A tyrosine sits at the meeting point of an exposed strand and a helix on the target, RPABC2, a probable shared subunit of eukaryotic RNA polymerases I, II and III. The starting design, a 93-residue minibinder, approached that tyrosine from both sides. All structures and changes in binding described here came from computation, with nothing measured.

Target sequence: MSSDNEAGNDSYSMSEDSNNEDLVIDYYDDLGVDNYIEEKEIKGDDRTTTRFMTKYEKARVLGTRALQISMNAPVFVPLNGMTDALEIAMAELKAGKIPFIIRRRLPNGSYEDWKVSELIVE

Starting design: RRVRVEILLRIPDRFDDADEVAAYIRELMEEVREEEVPPSMRLGVEPDPSRGPGRLALFAEQLVPDDEADEFVARNGQLLRRLVARVRERLRQ

Predicted structure:
Amino acid sequence: MSSDNEAGNDSYSMSEDSNNEDLVIDYYDDLGVDNYIEEKEIKGDDRTTTRFMTKYEKARVLGTRALQISMNAPVFVPLNGMTDALEIAMAELKAGKIPFIIRRRLPNGSYEDWKVSELIVE
Amino acid sequence: RRVRVEILLRIPDRFDDADEVAAYIRELMEEVREEEVPPSMRLGVEPDPSRGPGRLALFAEQLVPDDEADEFVARNGQLLRRLVARVRERLRQ
Repeated sequence: MSSDNEAGNDSYSMSEDSNNEDLVIDYYDDLGVDNYIEEKEIKGDDRTTTRFMTKYEKARVLGTRALQISMNAPVFVPLNGMTDALEIAMAELKAGKIPFIIRRRLPNGSYEDWKVSELIVE
Repeated sequence: RRVRVEILLRIPDRFDDADEVAAYIRELMEEVREEEVPPSMRLGVEPDPSRGPGRLALFAEQLVPDDEADEFVARNGQLLRRLVARVRERLRQ
């Protein structure tokens, strides 16, 4: 029995068996996507792109998360009277609670996955 | 622009038995098959070899206009989470 599934984040979460179920968001060129191309993930400390969230990534993450919230997705921060979905998404971003992974594709065909929570947001 | 959203699934460590692993994968594939989606959208489960054995990606992918990409990710991200939740609930019963 997986008692850890109930530890503090279970009811609206992806249960413990699924706490690593962040959404990977991949905006890629439609050229070659149906081609047989093997892509290699660059993991962990081998990653070379910035630890900072770019302005583009921030806009996409906040926009996408706000849309999810407006569609009644579970919210991971106290609302404190907030009703505006973008405001709520911004609070989630500041708290490091947005459950997304950004896929950064590199020129050589490899990619890096970065949890939104591990990126530095300015 | 082709847009893809996916959940990277780890086969739960408690599934040491090949039959339990197969049941988990079969339930995911059944949920994908039963989900009614637009004909232009691909909804599927595939191995994720870049993350090692026992890793799966549950994904939705579609060619959409750029100004619809965020809505696609938001809507179908929630769809993927619902599918996983249904499979897990069914297997816990």

The binder's first strand paired with the target strand from Val24 to Tyr28, which includes the tyrosine, Tyr27. Its second helix lay along the target helix bearing Arg60, Thr64, Leu67 and Gln68. Each step was compared with the working design, the best so far. Edits and residues not marked as the target's belong to the binder.

## Step 1: position 81

Arg81Trp ranked far higher and became the working design. On the second helix, the arginine had rested against target Leu23 and hydrogen-bonded to the backbone of target Pro99, but it lay near the like charge of target Arg65. Tryptophan spread across target Leu23, Gln68 and Pro99 and bonded to the backbone of target Glu21. Nearby, Gln78 gained a hydrogen bond to the target Gln68 backbone, while Glu61 lost one to target Tyr28. Relief of repulsion and a broader contact surface probably both helped.

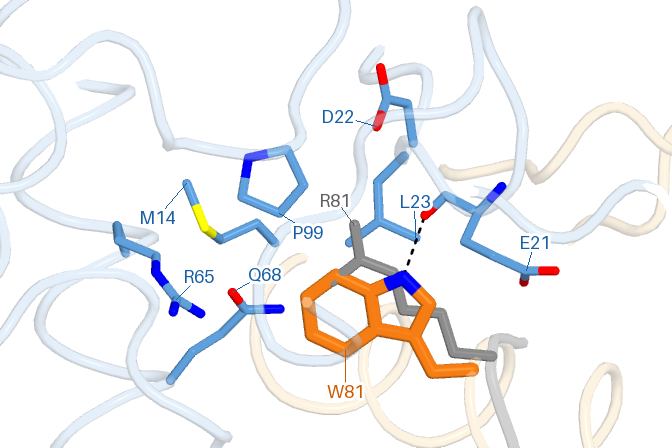
Arg81Trp near target Glu21, Leu23, Arg65, Gln68 and Pro99, with the old side chain gray, the new one orange and target residues blue. Here and below, any dashes link polar atoms that lie close in one sampled model; the text counts only contacts that most of the models share.

## Step 2: position 84

Val84Ala left the ranking about level and was not kept. Valine, further along the same helix, had touched target Glu21, whereas alanine made no lasting contact. That touch apparently counted for little, although other contacts also changed, including a new salt bridge from Asp66 to target Arg60.

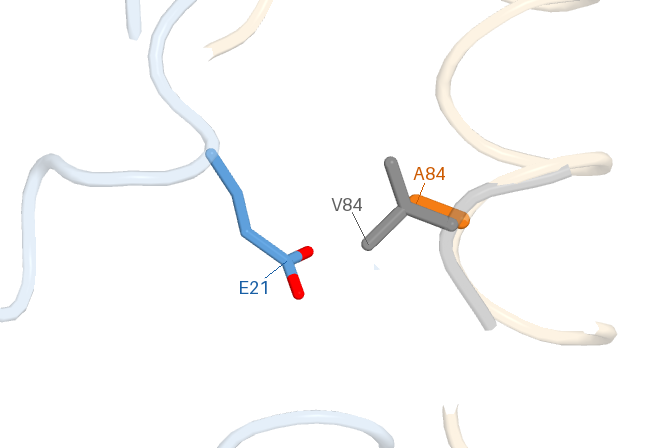
Val84Ala beside target Glu21.

## Step 3: positions 4, 70, 77 and 84

Arg4Trp + Asp70Ala + Gly77Thr + Val84Ile ranked far lower, and the binder could no longer be placed reliably. Arg4 had paired through its backbone with target Asp26, and Val84 had met target Glu21. Alanine could not supply Asp70's salt bridge to target Arg60 or its hydrogen bond to target Thr64, and threonine may have crowded the spot where Gly77 skimmed target Leu23 and Gln68. No single edit could be blamed.

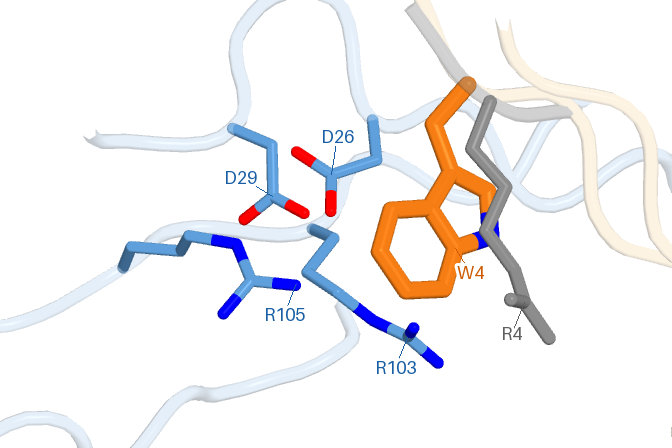
Arg4Trp overlaid on the working design's pose, near target Asp26, Asp29, Arg103 and Arg105.

## Step 4: position 8

Leu8Val made no real difference to the ranking, so leucine stayed. The shorter valine gave up the first strand's contact with target Val24 at this position, while Asp66 again picked up target Arg60. Position 8 seemed peripheral.

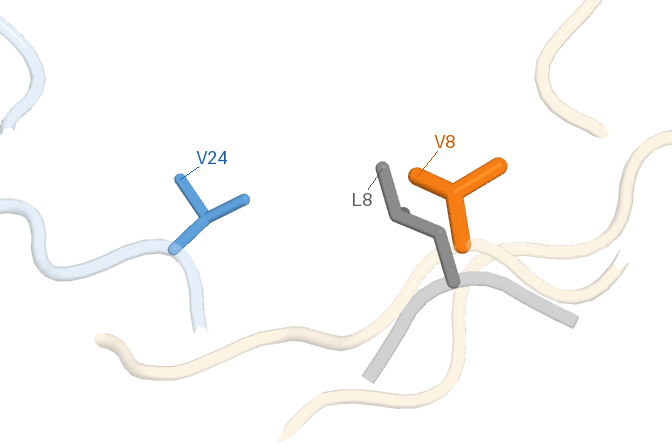
Leu8Val beside target Val24.

## Step 5: positions 50, 51, 78 and 84

Ser50Asn + Arg51Val + Gln78Met + Val84Met ranked lower. In the loop, Asn50 exchanged serine's backbone bond to target Lys43 for bonds to target Tyr111 and the target Glu39 backbone, and Val51 forfeited arginine's salt bridges with target Glu41 and Asp113. Met78 added contact with target Met71 but lost glutamine's hydrogen bond, and Met84 left target Glu21. The missing salt bridges were a plausible cost, though they were not tested alone.

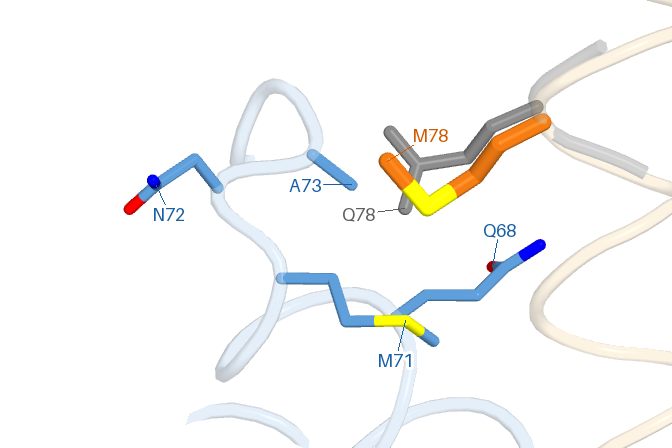
Gln78Met among target Gln68, Met71, Asn72 and Ala73.

## Step 6: position 12

With Pro12Asp the ranking hardly moved, and the edit was dropped. Neither residue at this loop position held a contact with the target, so the added charge had no lasting partner there.

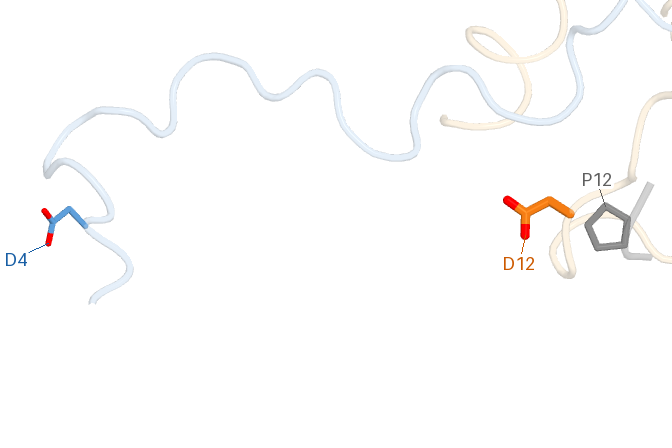
Pro12Asp with target Asp4.

## Step 7: position 78

Gln78Glu ranked far lower. Glutamate still lay against target Gln68 and Ala73, but the hydrogen bond to the target Gln68 backbone disappeared, the binder shifted, and Asp70 lost its bond to target Thr64. A carboxylate cannot donate a hydrogen bond as an amide does, and it is costly to shield from water. Putting that charge against uncharged surface was the likely problem.

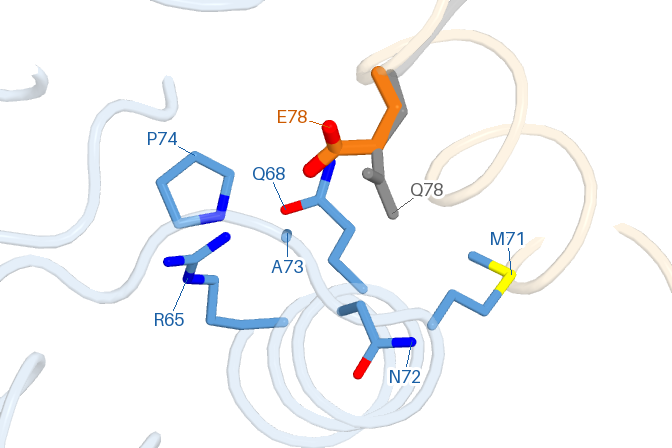
Gln78Glu near target Arg65, Gln68, Met71 and Ala73.

## Step 8: positions 2, 4, 6 and 69

Arg2Glu + Arg4Leu + Glu6Tyr + Ala69Gly ranked far lower, with no dependable model of the complex. The strand edits removed positive charges facing an acidic stretch around target Asp26, along with Glu6's salt bridge to target Arg103. Glycine removed Ala69's contact with target Tyr27 and may have loosened the helix. Their separate effects could not be resolved.

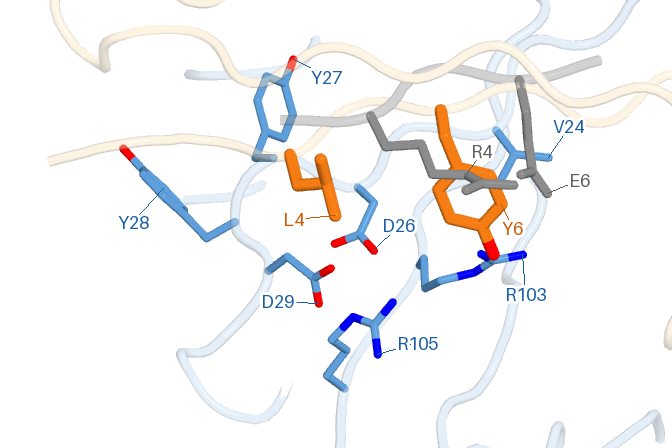
Glu6Tyr and Arg4Leu overlaid on the working design's pose, near target Val24, Asp26, Tyr28 and Arg103.

## Step 9: position 70

Asp70Glu, an addition of just one methylene, ranked far lower. Glutamate preserved the salt bridge with target Arg60, but it pressed against target Gly63 and Thr64 without aspartate's hydrogen bond to the threonine, and the binder moved. With the charge unchanged, the extra length was probably hard to fit between the helices.

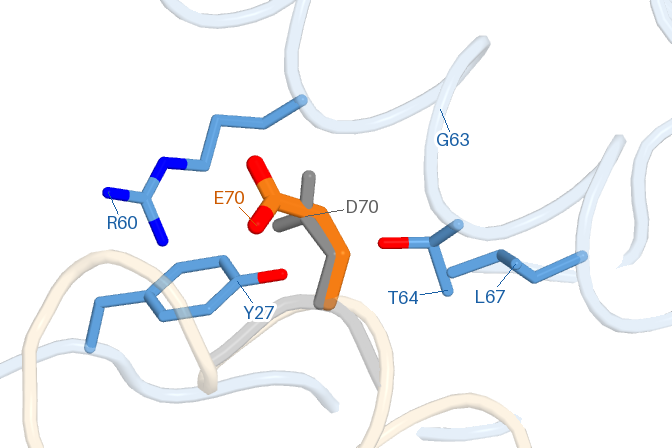
Asp70Glu near target Tyr27, Arg60, Gly63 and Thr64.

## Step 10: position 73

The ranking was far lower for Val73Ala, and the binder's placement became uncertain. From the second helix, valine had nestled among target Ile25, Tyr27 and Thr64, where the target's strand and helix meet. Losing its methyl branches presumably left a gap in a central hydrophobic contact.

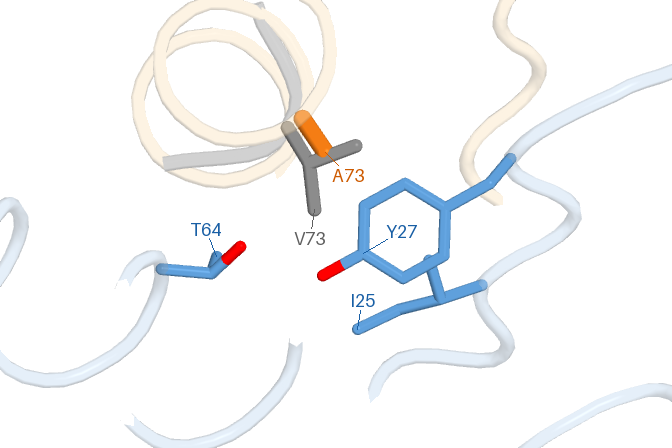
Val73Ala overlaid on the working design's pose, among target Ile25, Tyr27 and Thr64.

## Step 11: position 6

Glu6Tyr on its own ranked lower. The backbone pairing with target Val24 survived, and tyrosine lay against target Arg103 and hydrogen-bonded to it, but the salt bridge was gone. Leu8 also slipped off target Val24. A neutral ring seemed a poorer partner for this arginine than a carboxylate.

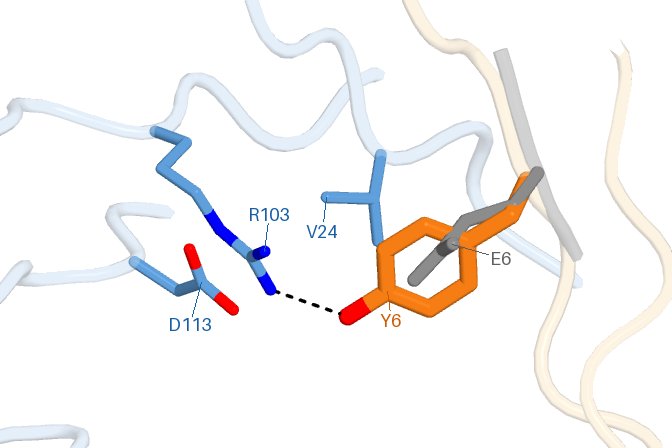
Glu6Tyr near target Val24, Arg103 and Asp113.

## Step 12: positions 6, 50, 70 and 78

Glu6Phe + Ser50Asn + Asp70Glu + Gln78Trp also ranked lower. Phe6 kept the strand pairing but lost the salt bridge to target Arg103, and Asn50 traded target Lys43 for Tyr111. Glu70 touched target Arg60 without aspartate's polar bonds, while Trp78 left target Gln68 to lie on Ala73 and Pro74. The lost polar contacts may have outweighed the added aromatic surface. Why this set fared less badly than Asp70Glu alone was unclear.

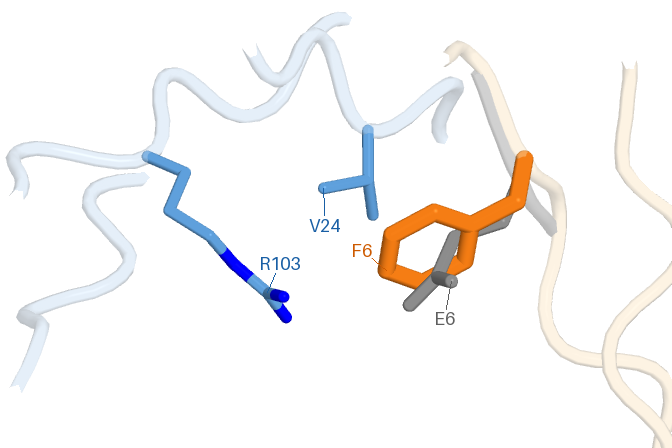
Glu6Phe beside target Val24 and Arg103.

## Step 13: positions 3, 69, 70 and 74

Val3Ser + Ala69Met + Asp70Arg + Ala74Asn ranked far lower and yielded no trustworthy pose. Val3 and Ala69 had flanked target Tyr27, and Ala74 had fitted against target Leu67 and Gln68. Arginine at 70 would bring a long, positive side chain toward target Arg60. That repulsion, crowding between the helices and weaker packing on the tyrosine were all possible causes.

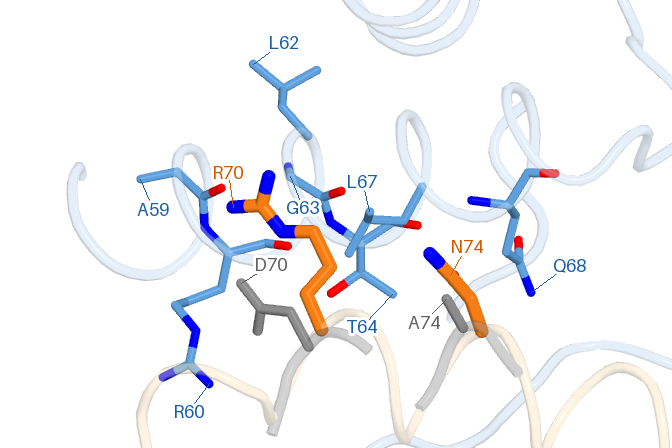
Asp70Arg and Ala74Asn overlaid on the working design's pose, near target Arg60, Thr64, Leu67 and Gln68.

## Step 14: positions 1, 8, 70 and 78

Arg1Met + Leu8Val + Asp70Asn + Gln78Met ranked higher, and all four edits entered the working design. Met1 settled on target Tyr27, where arginine had only grazed target Tyr28, and Val8 let go of target Val24. Asn70, about the size of aspartate, gave up the salt bridge but hydrogen-bonded to target Arg60 and Thr64 and fitted against target Gly63. Met78 traded glutamine's hydrogen bond for nonpolar contact with target Met71, still touching target Gln68 and Ala73. Leu8Val had been neutral alone, so the gain probably involved the others, in unknown shares.

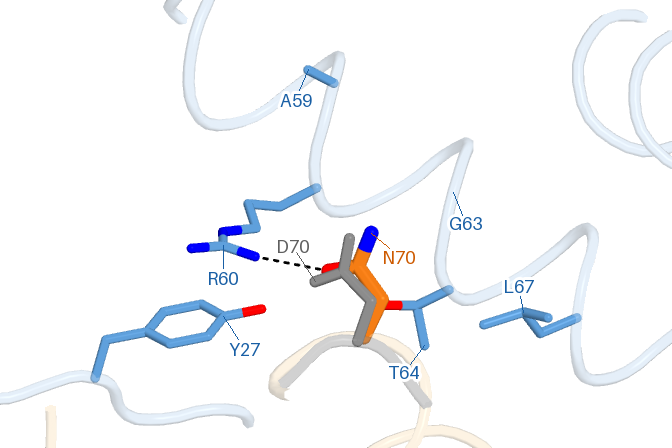
Asp70Asn near target Tyr27, Arg60, Gly63 and Thr64.

## Step 15: position 69

Ala69Leu ranked about the same and was not adopted. Leucine turned alanine's faint contacts with target Tyr27 and Arg60 into fuller ones, but Asp66 lost a backbone hydrogen bond to target Arg60. The two changes may have cancelled.

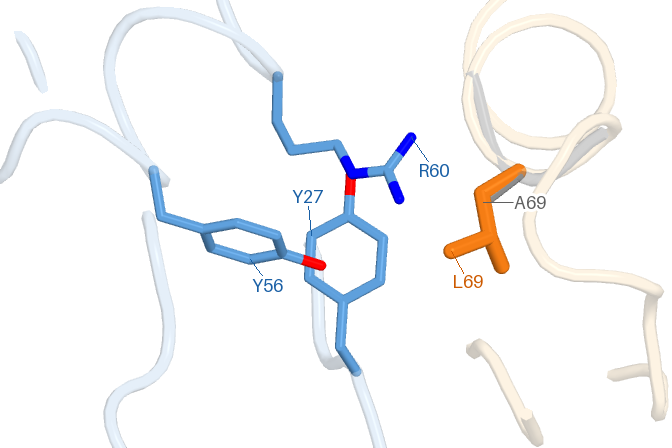
Ala69Leu near target Tyr27, Tyr56 and Arg60.

## Step 16: position 7

Ile7Val brought no clear change in rank, and isoleucine remained. Valine kept the strand's contact with target Leu23 and also met target Glu21, while Asn70 sat less snugly on the target helix. Either branched side chain appeared adequate.

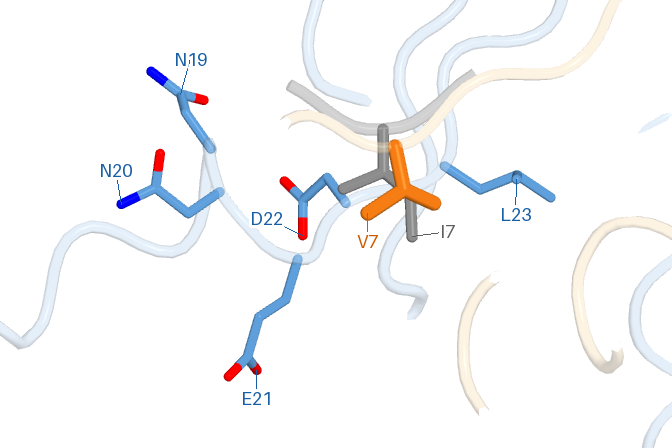
Ile7Val near target Glu21, Asp22 and Leu23.

## Step 17: positions 7, 70, 81 and 92

Ile7Arg + Asn70Asp + Trp81Ala + Arg92Ala came out roughly even with the working design, which was retained. Arg7 exchanged contact with target Leu23 for a hydrogen bond to the target Glu21 backbone, Asp70 restored the salt bridge to target Arg60, and position 92 stayed off the interface. Ala81 lost all the tryptophan's contacts. The other edits may have compensated, or much of the gain in step 1 may have come from removing arginine, which alanine also avoids.

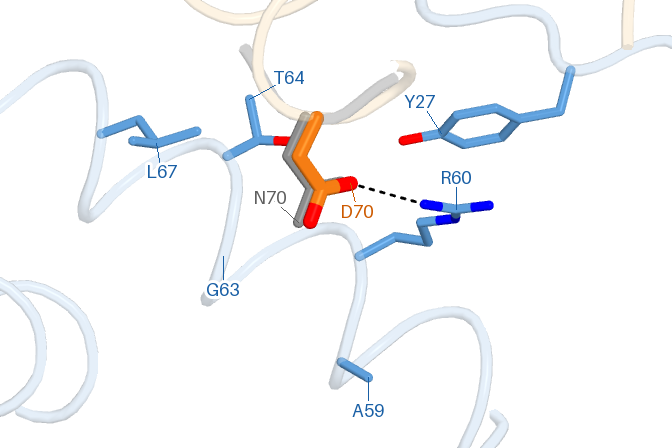
Asn70Asp near target Arg60, Gly63 and Thr64.

## Step 18: position 71

Glu71Arg left the ranking essentially unchanged and was set aside. Both side chains only brushed target Leu67 from the second helix, so the charge reversal probably faced mostly solvent.

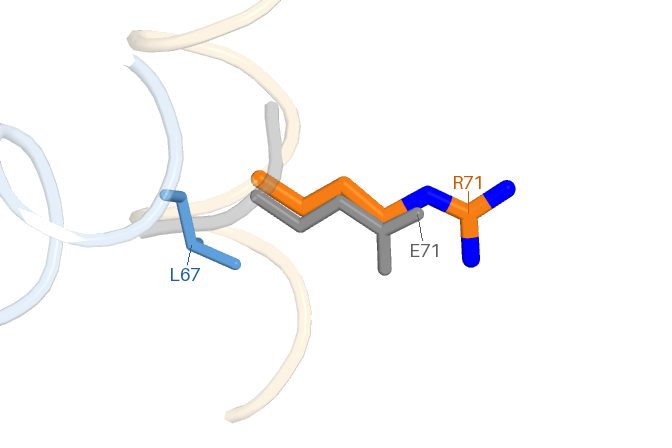
Glu71Arg beside target Leu67.

## Step 19: positions 5, 6, 66 and 74

Val5Ala + Glu6Asp + Asp66Met + Ala74Pro ranked far lower, and no convincing complex emerged. Val5 had covered target Leu23, Glu6 had reached target Arg103, and Asp66's backbone had bonded to target Arg60. The shorter strand side chains may have fallen short, and proline could have distorted the helix where Ala74 met target Leu67. These causes were not separated.

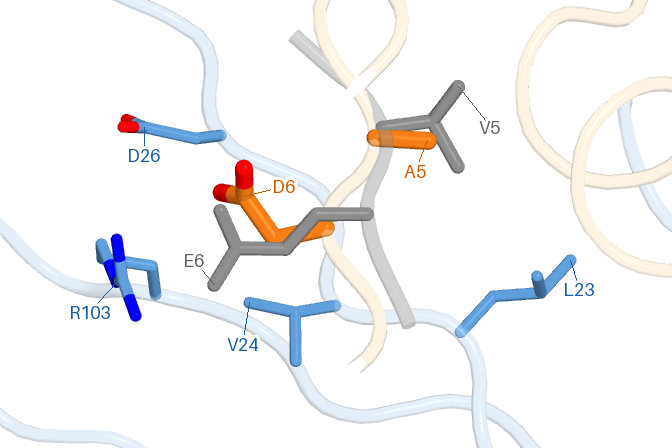
Glu6Asp and Val5Ala overlaid on the working design's pose, near target Leu23, Val24, Asp26 and Arg103.

## The final design and the site

The best design came from step 14 and carried Arg1Met + Leu8Val + Asp70Asn + Gln78Met + Arg81Trp. It ranked far higher than the start, with a confidently predicted interface.

Final design: MRVRVEIVLRIPDRFDDADEVAAYIRELMEEVREEEVPPSMRLGVEPDPSRGPGRLALFAEQLVPDDEANEFVARNGMLLWRLVARVRERLRQ

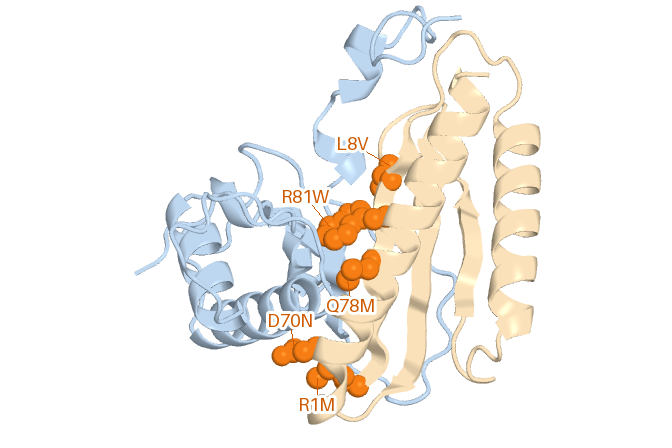
The whole final complex, with the target pale blue, the binder pale orange and side chains that differ from the start as orange spheres.

The predictions favored a binder strand whose backbone at positions 2, 4 and 6 paired with target Tyr28, Asp26 and Val24. Between these, nonpolar side chains at 1 and 3 covered target Tyr27, and those at 5 and 7 covered target Leu23. Glutamate at 6 was preferred to tyrosine opposite target Arg103. Arg51 bridged to target Glu41 and Asp113, though the evidence for its importance was indirect.

On the helix, the predictions favored valine at 73 against target Ile25 and Thr64, and a short polar residue, asparagine or aspartate, at 70 facing target Arg60. Position 74 was only ever changed in sets that ranked far lower, leaving alanine the cautious choice. Position 78 suited uncharged glutamine or methionine. At 81, tryptophan was much preferred to arginine, although alanine was tolerated alongside other edits.

The clearest things to avoid for predicted binding were a longer side chain at 70, a smaller one at 73, a negative charge at 78 and arginine at 81 near target Arg65. Positions 8, 12, 69, 71 and 84 each accepted a single edit with little effect.